Researcher: A lone tyrosine stands among several histidines at this site on the target, chloroplastic BOLA1 from Arabidopsis thaliana.

The target sequence is: AMSSVEKTGSDSGAIENRASRMREKLQKELEPVELVIEDVSYQHAGHAGMKGRTDDETHFNVKIVSKGFEGMNLVKRHRLVYHLLREELDTGLHALSIVSKTPSESPSKD

Our 75-residue minibinder starts as: DIYEKIQELLQAFDDILKEYGLNNLQDLEAEREGDRIILFFVINDRFYALIFYIDEPLEEAAEQIRDELSYIKNQ

Modeller: The structures and binding outcomes here are all predictions, with no measured affinities behind them.

Researcher: What does E to K at position 60, in the binder's second helix, do?

Modeller: E60 has no assignable contacts, because the starting design has no reliable placement on the target. Computed binding stays equally poor. Reversing the charge settles nothing, so the start remains our baseline.

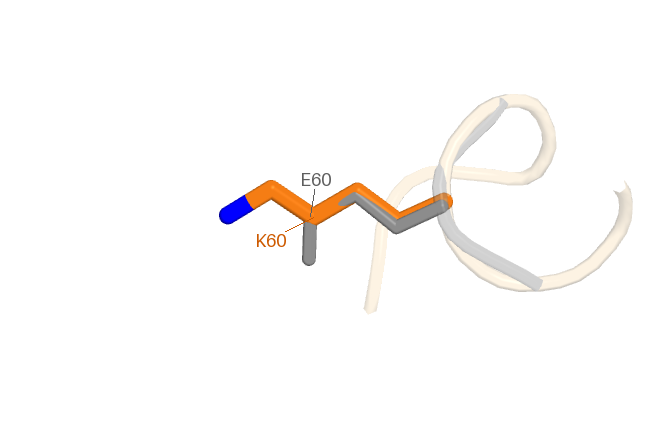
E to K at position 60, overlaid with the old side chain gray and the new orange; target residues, blue in close-ups, are too distant to appear. In every panel, a dashed line is a polar contact in that particular model; the text goes by what most predictions agree on, which may be fewer bonds.

Researcher: And E to L at position 68, in the same helix?

Modeller: E68 likewise has no defined partner, and predicted affinity is just as low. A hydrophobic side chain here is not enough to place the binder.

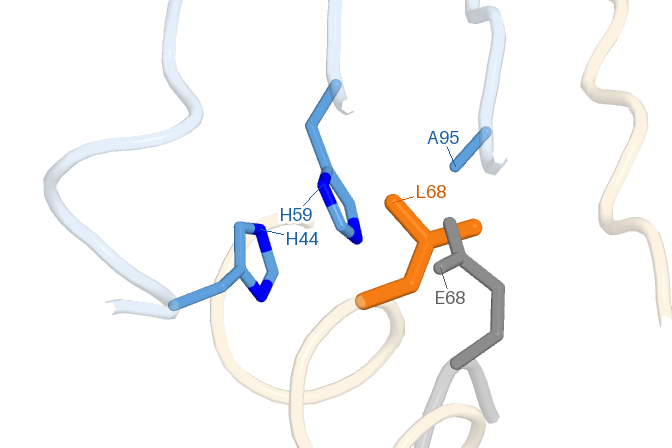
E to L at position 68, with target H44, H59 and A95.

Researcher: What about Q to L at position 64, one turn earlier?

Modeller: Q64 has no dependable contacts, and the variant comes out about level in the prediction. The binder's placement remains uncertain.

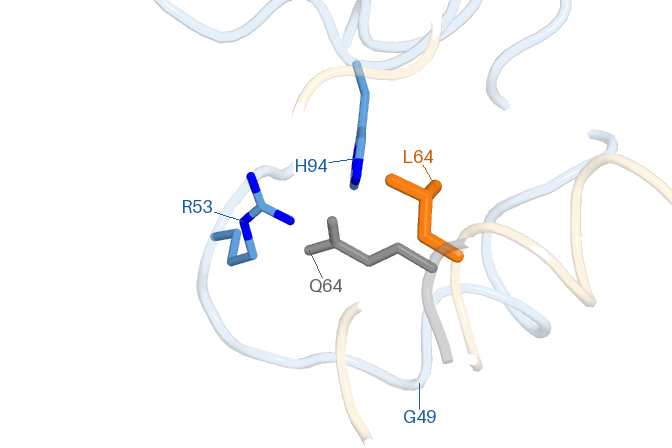
Q to L at position 64, with target G49, R53 and H94.

Researcher: In the binder's third strand, F to L at position 47?

Modeller: What F47 touches is unresolved. Computed binding is as poor as before, and the smaller side chain brings no clear interface.

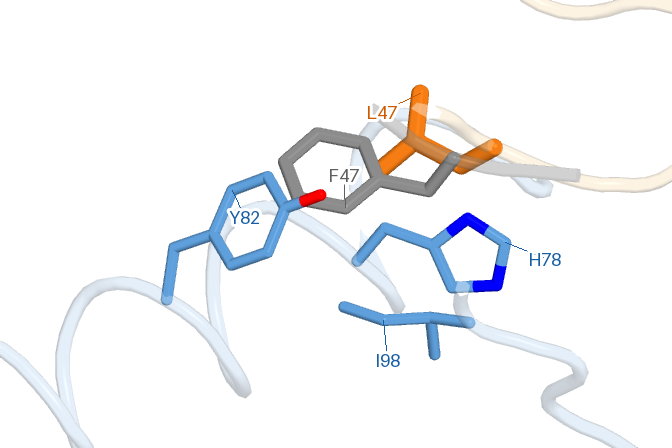
F to L at position 47, with target H78, Y82 and I98.

Researcher: Suppose the second helix takes D to E at position 67 and Y to F at position 71?

Modeller: Neither original residue has an established partner. Predicted affinity stays equally low. Lengthening the acid and removing the hydroxyl leave the binder unplaced, so the baseline is still the start.

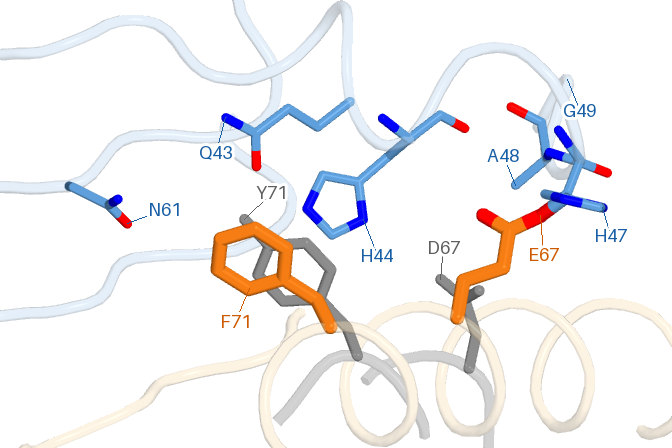
D to E at position 67 and Y to F at position 71, with target Q43, H44, H47 and N61.

Researcher: How about R to K at position 36, in the second strand, with E to Y at position 68?

Modeller: Neither R36 nor E68 has a settled contact. This variant comes out ahead in the prediction and becomes the baseline. The binder now docks, with Y68 against the target's H44, H59 and A95, and K36 grazing its L89 and D90. An aromatic ring plausibly suits those histidines, though this pair of changes cannot apportion credit.

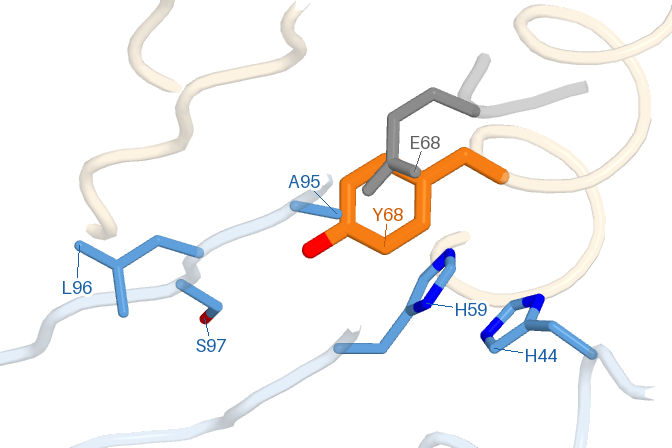
E to Y at position 68, with target H44, H59 and A95.

Researcher: Then Y to S at position 68, alone?

Modeller: That removes the ring lying against the target's H44, H59 and A95. Computed binding goes down, and the placement becomes unreliable again. Y68 stays; it probably supplies a broad, flat surface that serine, glutamate and leucine lack.

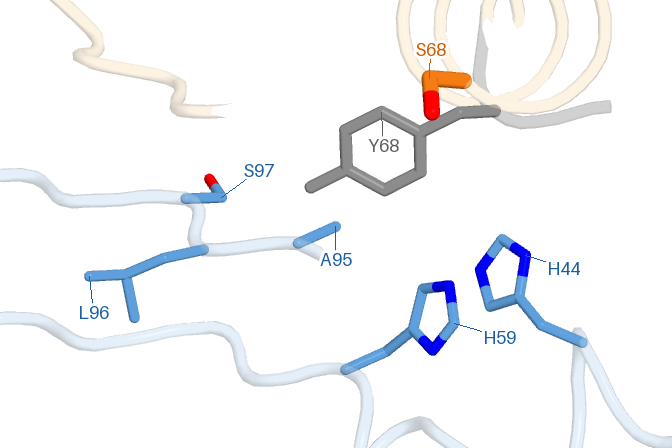
Y to S at position 68, with target H44, H59 and A95.

Researcher: What of D to E at position 45, in a loop, and A to L at position 49, in the third strand?

Modeller: D45 touches target L74, and A49 makes a backbone hydrogen bond with target L96. Predicted affinity increases, so both changes carry forward. Those contacts persist, while L49 also nestles against the target's L89, A95 and L96. Covering this hydrophobic patch is the likelier explanation.

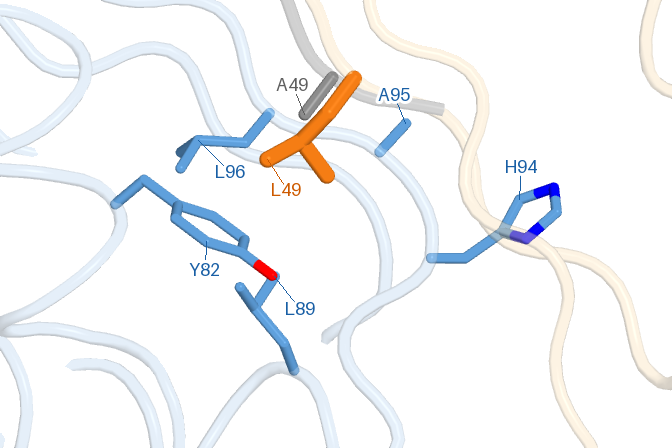
A to L at position 49, with target Y82, L89, A95 and L96.

Researcher: And I to V at position 38, E to D at position 45, and I to V at position 51?

Modeller: I38, in the second strand, brushes target Y82, and E45 touches target L74. I51, in the third, meets the target's L89 and H94, hydrogen bonding to H94 through its backbone. Computed binding hardly moves, and the baseline stands. The shorter residues keep the same partners, while a salt bridge from binder K36 to target D90 may offset one lost between binder E33 and target R86.

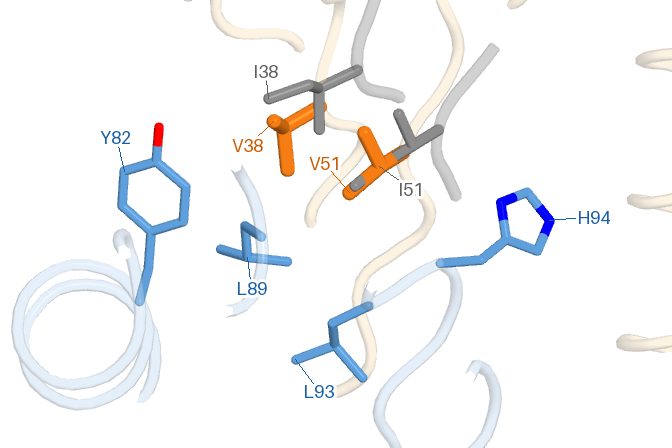
I to V at positions 38 and 51, with target Y82, L89, L93 and H94.

Researcher: What happens with L to S at position 49?

Modeller: L49 covers the target's L89, A95 and L96. The variant is expected to be a weaker binder, so leucine stays. Serine keeps the backbone bond, touches target Y82 and hydrogen bonds to target H78, but that apparently cannot replace the hydrophobic packing.

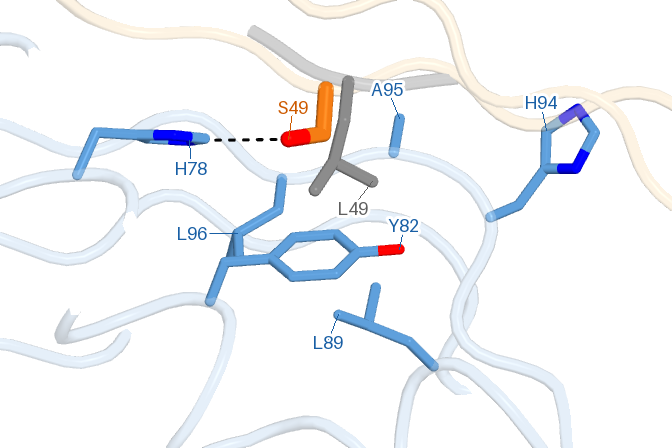
L to S at position 49, with target H78, Y82, L89 and L96.

Researcher: Consider E to H at position 33, I to V at position 51, and Q to N at position 64.

Modeller: E33, in the first strand, hydrogen bonds to target Y82 and pairs with target R86, but lies near the target's acidic D90. I51 contacts target L89 and H94, and Q64 hydrogen bonds to that histidine. Computed binding goes up, and all three join the baseline. H33 hydrogen bonds to the target's Y82 and D90, V51 keeps its backbone pairing with H94, and N64 reaches the target's H47 and A48. Relief of charge repulsion may contribute, but no change is isolated.

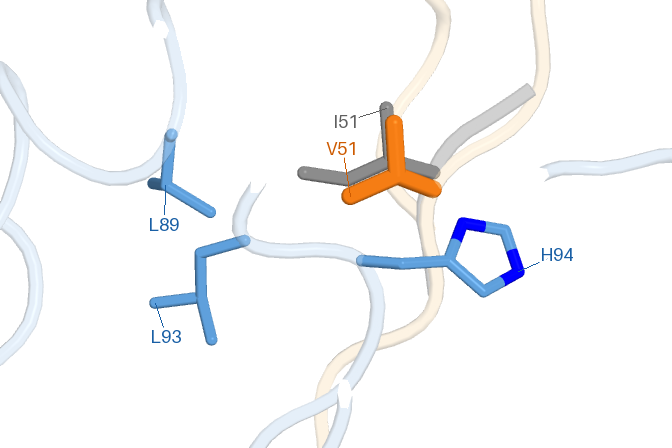
I to V at position 51, with target L89, L93 and H94.

Researcher: How does F to H at position 47 fare?

Modeller: F47 rests on the target's H78 and I98, pairing backbones with I98. Predicted affinity is about unchanged, and F47 stays. Histidine preserves those contacts and adds target L74, but binder E45, L49 and N64 each lose an interaction, perhaps cancelling the gains.

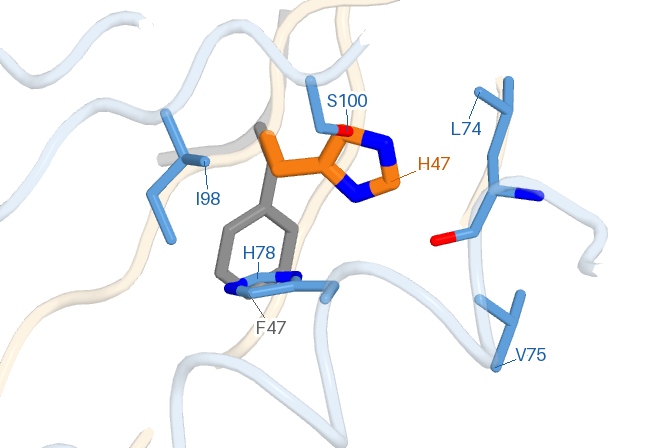
F to H at position 47, with target L74, H78 and I98.

Researcher: And R to W at position 46, in the third strand, with N to Y at position 64?

Modeller: R46 touches target V99, while N64 sits against the target's H47 and A48. The prediction is roughly a tie, so neither change is kept. W46 spreads over the target's S97, I98 and V99, and Y64 touches its A48 and hydrogen bonds to its H94 backbone. Losses elsewhere, including binder D67's hydrogen bond to target H44, may balance this.

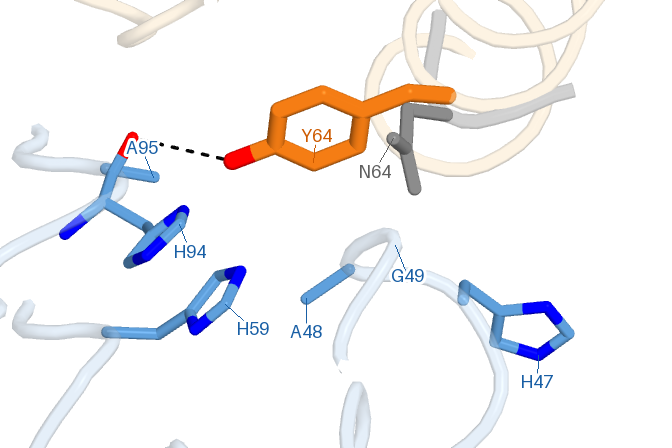
N to Y at position 64, with target H47, A48 and H94.

Researcher: What about K to E at position 36, F to H at position 47, and N to Q at position 64?

Modeller: On the target, K36 skims L89 and D90, F47 meets H78 and I98, and N64 meets H47 and A48. This variant comes out far behind in the prediction and is dropped. The binder sits differently, with no lasting contact from any new residue. Repulsion between E36 and target D90 is a possible cause, since the other two residues are tolerated separately.

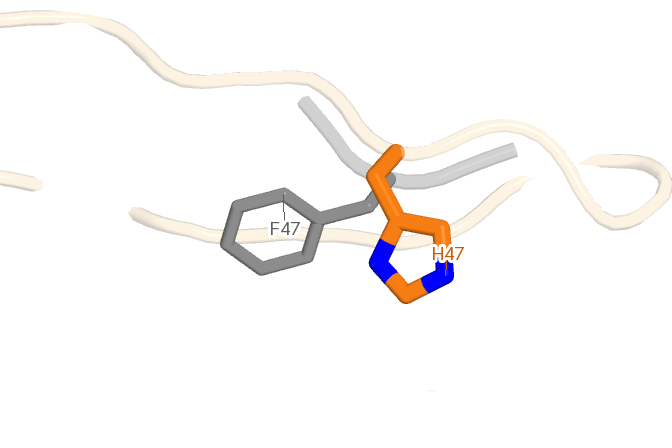
F to H at position 47, overlaid, with no target residue near enough to draw.

Researcher: L to M at position 49?

Modeller: L49 lies against the target's L89, A95 and L96. Predicted affinity increases slightly, and M49 enters the baseline. It keeps the backbone bond and trades target A95 for Y82. Its flexible, nonpolar chain may fit this patch a little more closely.

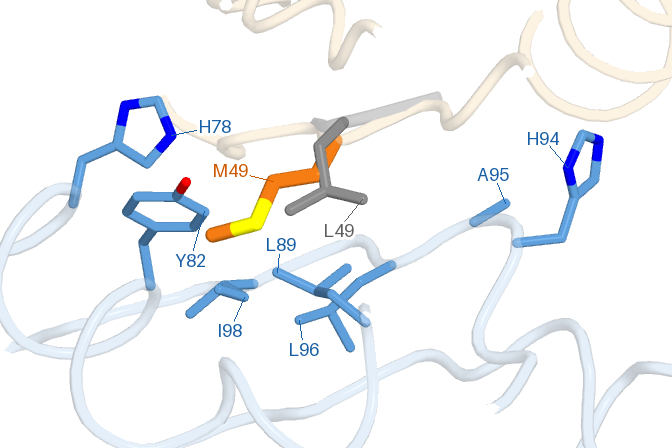
L to M at position 49, with target Y82, L89 and L96.

Researcher: Take E to Y at position 45, Y to H at position 53, and E to S at position 56.

Modeller: The loop residues E45 and E56 lightly contact target I98 and G49 respectively, and Y53, in the third strand, leans on target M50. Computed binding goes down, leaving the baseline in place. None of the replacements holds a contact, and binder R46 loses target S97. Lost packing against M50 may be part of the cost.

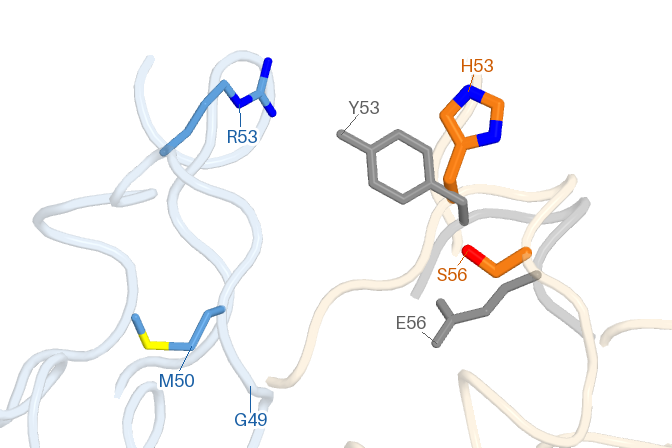
Y to H at position 53 and E to S at position 56, with target G49, M50 and R53.

Researcher: Along the third strand, R to K at position 46, F to H at position 47, and V to I at position 51?

Modeller: R46 engages the target's S97 and V99, F47 its H78 and I98, and V51 its H94. Predicted affinity decreases sharply, so none is kept. The binder shifts, and all three positions lose steady contact. Histidine at 47 and isoleucine at 51 are tolerated in earlier variants, which suggests that lysine, or the combination, upsets the strand pairing.

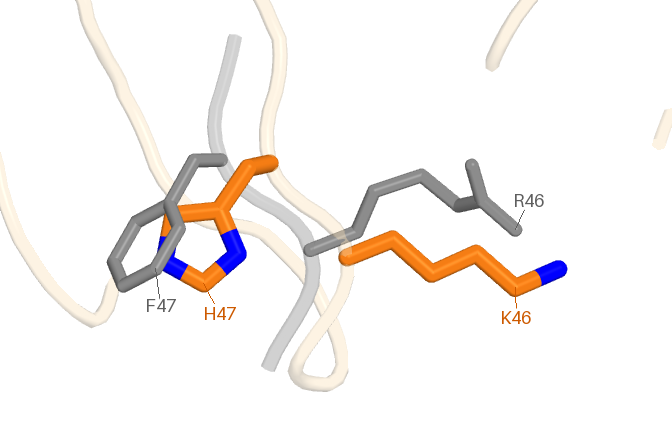
R to K at position 46 and F to H at position 47, overlaid, with no target residue near enough to draw.

Researcher: And L to V at position 25, I to V at position 38, and N to G at position 44?

Modeller: L25 and N44 are loop residues without stable target contacts, while I38 presses on target Y82. The variant is expected to be a stronger binder and becomes the baseline. V38 only grazes the target's Y82 and L89, and V25 and G44 hold no contact, so these positions do not explain the gain. Indirect effects may: binder E45 gains a salt bridge to target K101, and binder H33 and K36 engage target L89.

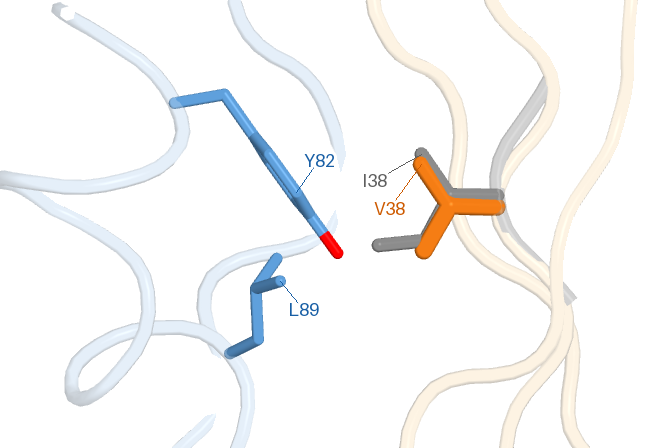
I to V at position 38, with target Y82 and L89.

Researcher: Which design is best overall?

Modeller: That one comes out far ahead of the start in the prediction, with moderate confidence in its interface. Its sequence is: DIYEKIQELLQAFDDILKEYGLNNVQDLEAERHGDKIVLFFVIGERFYMLVFYIDEPLEEAAENIRDYLSYIKNQ

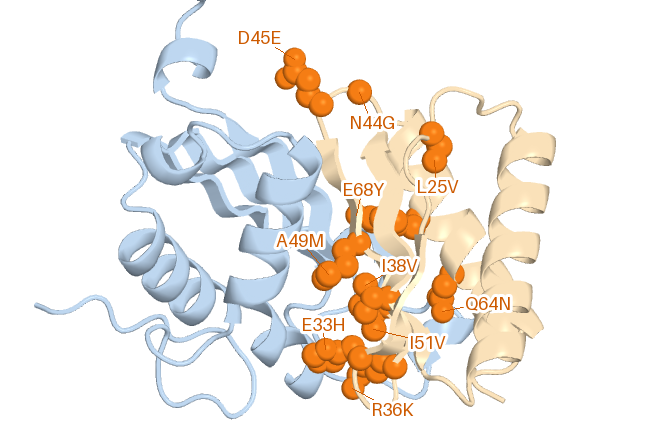
The final complex, with the target pale blue, the binder pale orange, and side chains differing from the start as orange spheres.

Researcher: So what does this target want from a binder?

Modeller: The predictions favor a strand whose positions 47, 49 and 51 pair backbones with the target's I98, L96 and H94. They favor a ring at 47, methionine or leucine at 49, and a branched nonpolar residue at 51, with R46 lying across target S97 and V99. On the binder's helix, the clearest preference is tyrosine at 68 against target H44 and H59, flanked by D67 and Y71. Around the edge, binder E31 and E45 pair with target R79 and K101, and binder H33 hydrogen bonds to target D90.

They disfavor serine at 49 or 68 and, less certainly, acids near target D90 or giving up binder Y53. Histidine at binder position 47 also calls for caution: it is neutral alone, but present in both combinations where computed binding falls furthest.